Engineer: A phenylalanine sits on a helix of our target, with leucines to one side and acidic residues to the other. The protein is an ECF-subfamily RNA polymerase sigma-70 factor from Fodinibius, and the binder is an antibody Fv, numbered sequentially along each chain.

Target: MKGIDDHILVQRIKEGDRESFKKLYNRYHQPLYYLSKKYLKDEIFAKDAVQDIFVKVWKKRDELNASSSIKSFLFTMLKNHLLNMIRDKKNHRKILNELKHTDFSSSVSNPIENKVIYSEYLDFLKKAIKKLSPAERKVFQMKSFEGLSNDEIAERNEVSVNTVKTQYYLSSKFVRNYLKKHADLFIFLIVSLFQVKDSF

Starting Fv: VH: QVQLQQPGAELVKPGASVKLSCKASGYFSLFTPIHWVKQRPGHGLEWIGEIFLLVEDANYNEKIQKKATLTADKSSSTAFMQLSSLTSEDSAVYYCARRGNKAGFVVWGAGTTVTVSS VL: DILLTQSPAILSVSPGERVSFSCRASQSIRNRLHWYQQRTNGSPRLLIKYASSLVSGIPSRFSGSGSGTDFTLSINSVESEDIANYYCQQSRRLPITFGSGTKLEIK

Analyst: That phenylalanine is target F145. Every structure and outcome here is computed, so affinity means a prediction, never a measurement.

Engineer: What does heavy F31L+V55T do?

Analyst: Predicted affinity increases, making this the reference. In CDR-H1, F31 spans target L122, L125, F145, L193 and F194, whereas leucine keeps only F145. In CDR-H2, threonine gives up valine's contact with target K126, retains I129, and adds hydrogen bonds to Q141 and, through backbone, K130. A small polar group plausibly suits this partly polar edge, but the pose shifts and neither mutation is isolated.

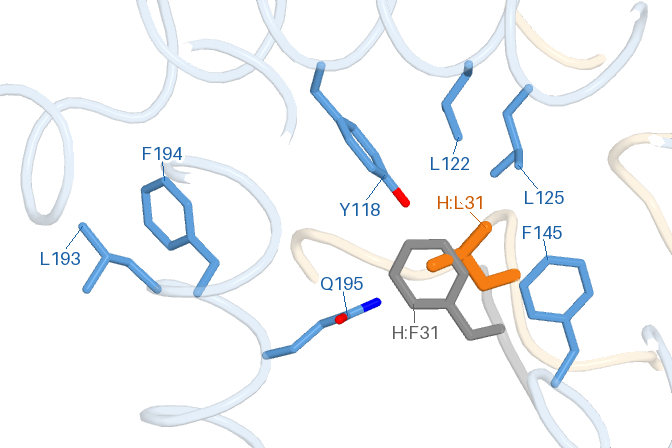
Heavy F31L near target L122, L125 and F145, with the old side chain gray, the new one orange and target residues blue. The close-ups each come from a single predicted structure, whose polar contacts are dashed; the text goes by what most predictions agree on, which may be fewer bonds.

Engineer: And heavy T55D with light R30H?

Analyst: Predicted affinity decreases sharply, and the Fv cannot be placed reliably. Aspartate lacks threonine's methyl group for target I129, and mostly neutral histidine is a poor substitute in light R30's salt bridge to target E155. Either could be responsible.

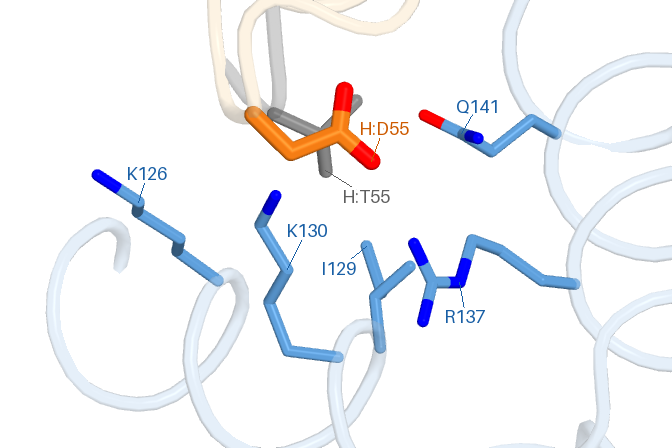
Heavy T55D laid onto the earlier pose, near target I129, K130 and Q141.

Engineer: How about heavy T32A+D57S?

Analyst: Predicted affinity decreases. Heavy position 32 grazes target F145 either way, but serine loses D57's salt bridge to target R137 and hydrogen bond to Q141. The short, uncharged replacement is the likelier cause.

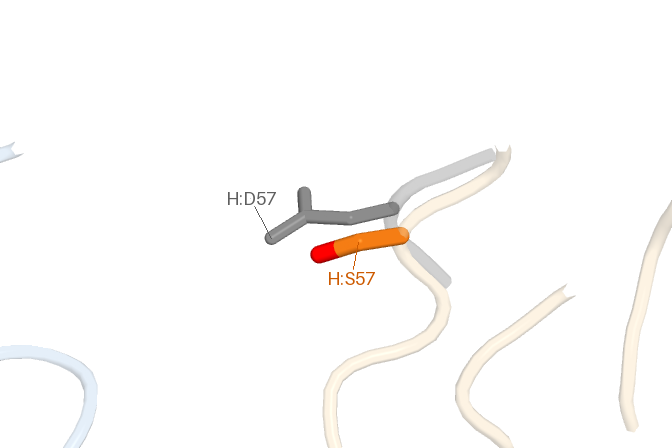
Heavy D57S, with the old binder laid onto the new pose and no target residue close enough to draw.

Engineer: What about heavy Y27I with light R32Y+L94D?

Analyst: This design decreases predicted affinity. Heavy position 27 has no lasting contact in either form. Light R32 trades its salt bridge with target E155 for tyrosine resting against E152, while light D94 replaces packing against target R156 with a salt bridge. A new charge pair does not guarantee a net gain.

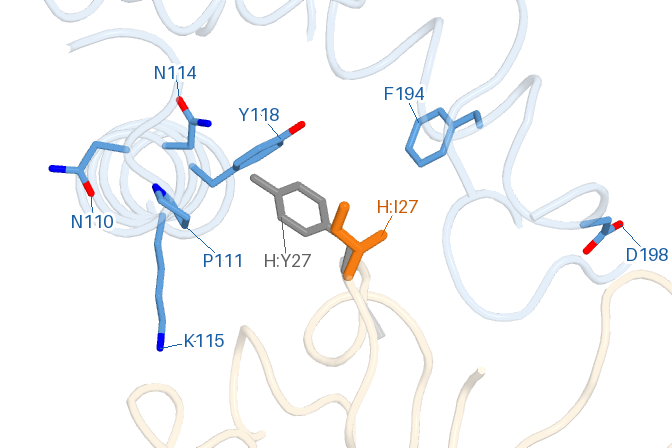
Heavy Y27I near target Y118 and F194.

Engineer: Heavy L54K with light R93G?

Analyst: There is a large decrease in predicted affinity, with no dependable binding arrangement. Heavy L54 lies against target L122, L125 and K126, so lysine would bring a charge to hydrophobic surface beside another lysine. Glycine also removes light R93's salt bridge to target E158, so the blame may be shared.

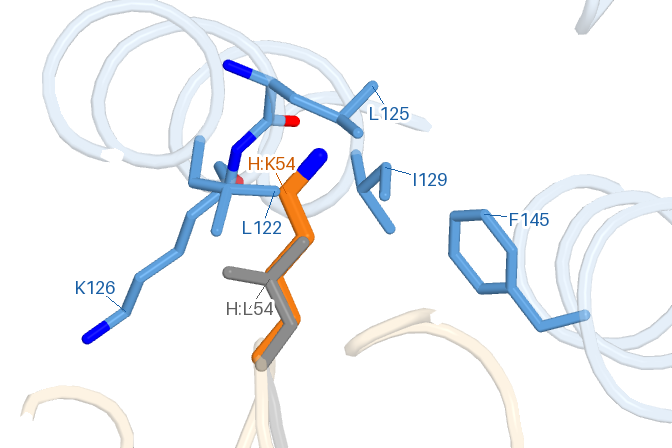
Heavy L54K laid onto the earlier pose, near target L122, L125 and K126.

Engineer: Take heavy S29G with light R32S+R93T.

Analyst: Predicted affinity decreases. Heavy position 29 loses only a glancing touch on target Y118. The light arginines surrender their salt bridges to target E155 and E158; serine instead hydrogen-bonds to E152, and threonine leans on E155. Light R30 switches from E155 to D151. Less positive charge probably suits this acidic patch poorly.

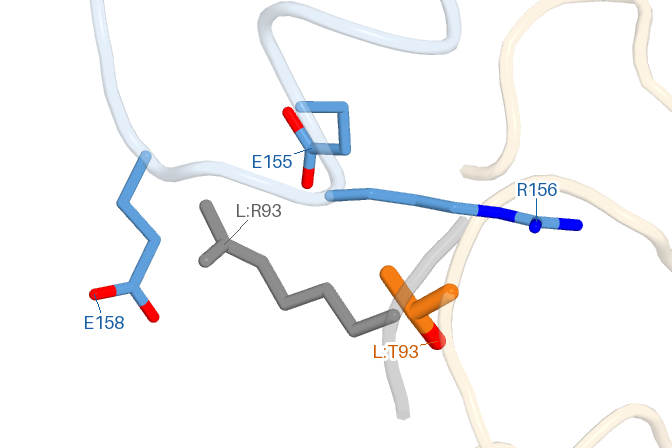
Light R93T near target E155, R156 and E158.

Engineer: What happens with heavy Y27P and light R93Y?

Analyst: Predicted affinity is essentially unchanged, so the reference stays. Proline brushes target Q195, where tyrosine had no stable partner. Light Y93 gives up the salt bridge to target E158 and only skims E155, suggesting that this bridge is dispensable.

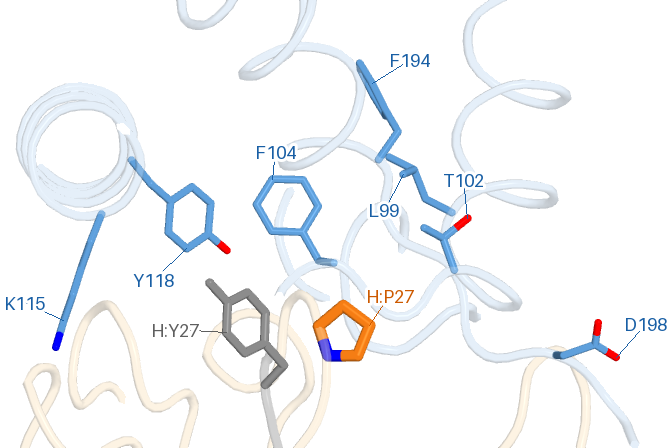
Heavy Y27P near target Y118 and F194.

Engineer: And heavy S29D with light Y50W?

Analyst: Predicted affinity holds about level. Aspartate loses serine's faint contact with target Y118. Tryptophan still covers target E152 but lacks tyrosine's hydrogen bond. The pose shifts and heavy R99 pairs with E152, which may compensate.

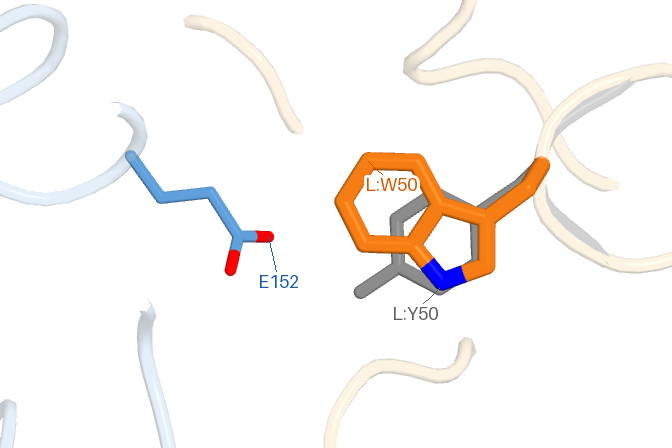
Light Y50W beside target E152, with the old binder laid onto the new pose.

Engineer: How does heavy F52H+T55A with light R92G fare?

Analyst: Predicted affinity decreases. Heavy F52 covers target Q141, F145 and E146, while histidine engages only Q141, adding a hydrogen bond. Alanine keeps the backbone bond to target K130 but loses I129 and Q141. Glycine removes light R92's salt bridge to target E155. These losses cannot be weighed separately.

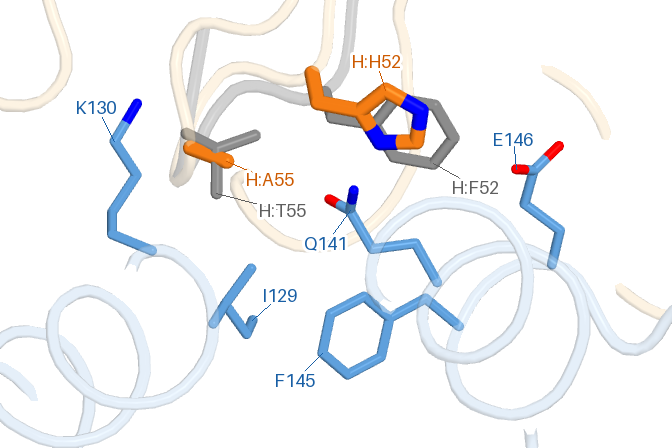
Heavy T55A and F52H near target I129, Q141, F145 and E146.

Engineer: What about heavy L30F+T55R?

Analyst: Predicted affinity decreases steeply, and the Fv binds differently in the model. Heavy position 30 leaves target L122 for R18, F21 and W58, while arginine settles against target Y25, N26 and H29. The bulkier residues may not fit the original site, where arginine would also neighbor target K130 and R137.

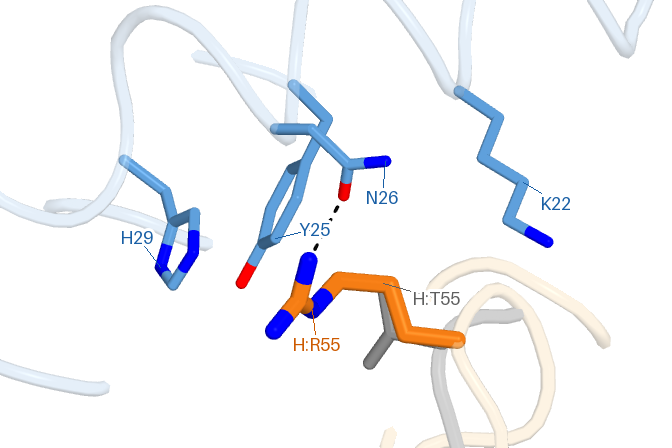
Heavy T55R near target Y25, N26 and H29, with the old binder laid onto the new pose.

Engineer: Heavy F52S with light Y50M?

Analyst: The decrease in predicted affinity is large. Serine hardly reaches target Q141 and leaves F145 and E146, while methionine loses tyrosine's hold on target E152. The pose shifts, and heavy D57 lets go of R137 and Q141. Both rings may help seat the Fv.

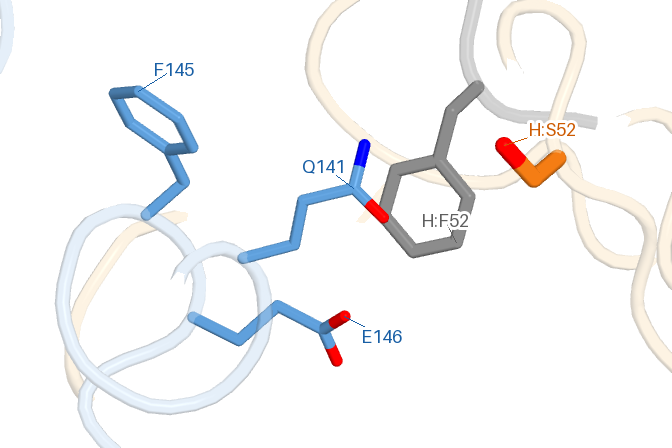
Heavy F52S near target Q141, F145 and E146.

Engineer: And heavy D57E+N101Q?

Analyst: Predicted affinity decreases. Glutamate keeps the salt bridge to target R137, but both it and heavy T55 lack the earlier hydrogen bonds to Q141. In CDR-H3, glutamine extends asparagine's marginal contact with target G147 to F145 and E146. Length seems to matter at heavy 57 as well as charge, though that mutation is not isolated.

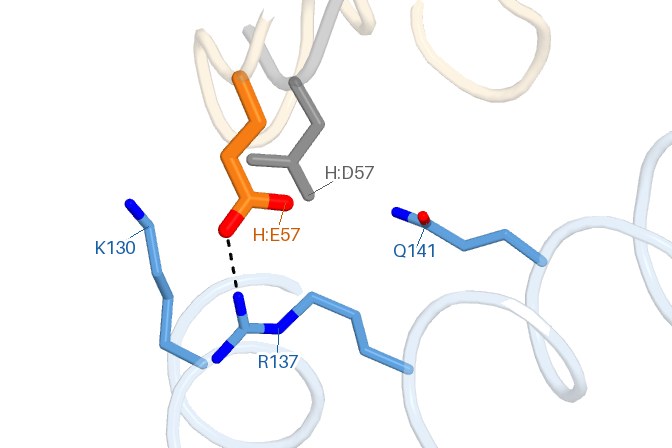
Heavy D57E near target K130, R137 and Q141.

Engineer: What does heavy F28G with light V55E+I96L do?

Analyst: Predicted affinity increases, and this becomes the reference. Glycine abandons F28's packing against target Y118 and F194, light position 55 stays out of contact, and light L96 just brushes target R156. Those changes do not explain the gain. It may be indirect: heavy R99 now bonds to the backbone of target E146 and pairs with E152, and light S91 forms a backbone hydrogen bond with R156.

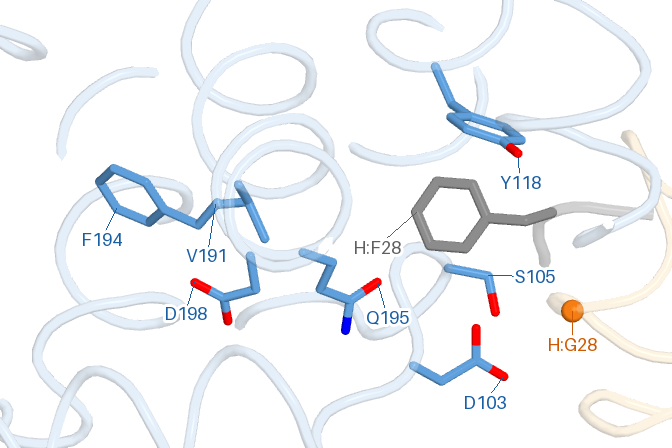
Heavy F28G near target Y118 and F194.

Engineer: How about heavy L31M with light S91R?

Analyst: It decreases predicted affinity. Methionine keeps target F145 and adds L125. Arginine retains the backbone bond to target R156 and gains a salt bridge to E146, but puts its charge close to R156, and heavy R99 loses its pairing with E152. Crowded positive charges may be the cost.

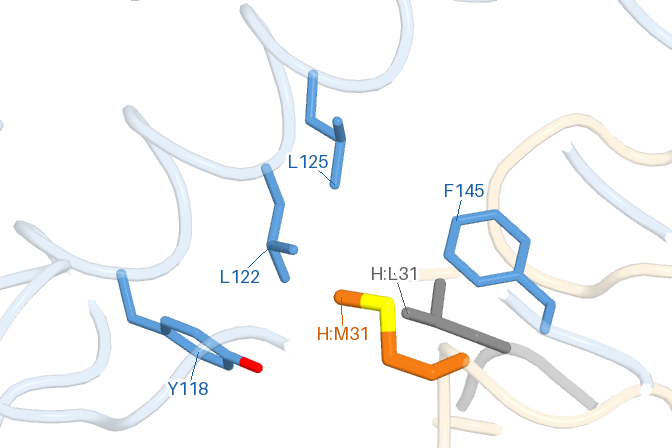
Heavy L31M near target L122, L125 and F145.

Engineer: And heavy P33A+A103G?

Analyst: Predicted affinity increases, so both mutations are kept. Alanine retains proline's contact with target E146 but releases F145, and heavy position 103 has no steady partner either way. Heavy L31 now reaches target L122, and heavy H35 hydrogen-bonds to E146. Removing proline may let CDR-H1 settle, though glycine could also contribute.

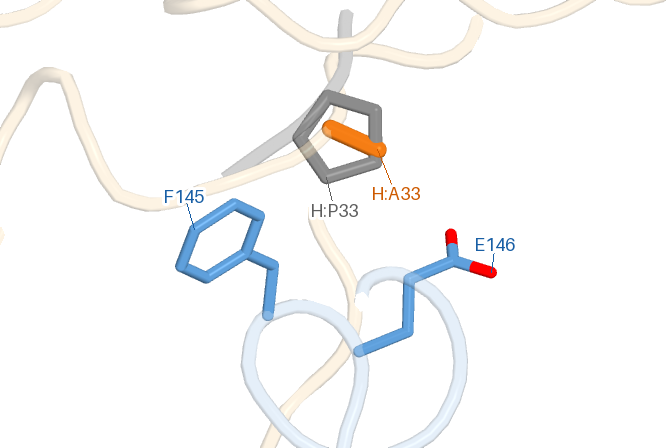
Heavy P33A near target F145 and E146.

Engineer: Which design is best overall?

Analyst: That one, carrying heavy F28G+F31L+P33A+V55T+A103G and light V55E+I96L. Its predicted affinity increases greatly over the start, and its interface is modelled confidently.

Final Fv: VH: QVQLQQPGAELVKPGASVKLSCKASGYGSLLTAIHWVKQRPGHGLEWIGEIFLLTEDANYNEKIQKKATLTADKSSSTAFMQLSSLTSEDSAVYYCARRGNKGGFVVWGAGTTVTVSS VL: DILLTQSPAILSVSPGERVSFSCRASQSIRNRLHWYQQRTNGSPRLLIKYASSLESGIPSRFSGSGSGTDFTLSINSVESEDIANYYCQQSRRLPLTFGSGTKLEIK

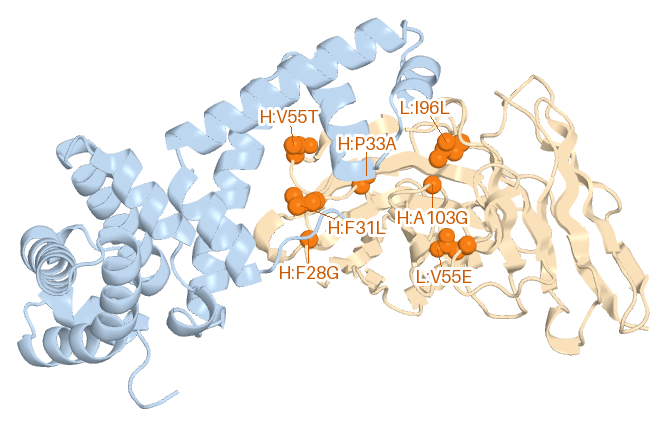
The final complex, with the target pale blue, the binder pale orange and side chains that differ from the start as orange spheres.

Engineer: So what does this target want?

Analyst: With the caveat that mutations come in groups, the predictions favor hydrophobic cover for target L122, L125 and F145, supplied by heavy L30, L31, F52 and L54. At the polar edge, they favor small heavy T55 against target I129 and Q141, and short, acidic heavy D57 for R137 and Q141. Heavy H35 and R99 provide hydrogen bonds to target E146, with R99 also reaching E152.

On the light chain, they favor an aromatic residue at 50 against target E152, and arginines at 30, 32 and 92 around E155; light 93 is more tolerant. They weigh against charge at heavy 54 or 55, shrinking heavy F52, stripping arginines from around target E155, and adding positive charge beside target R156.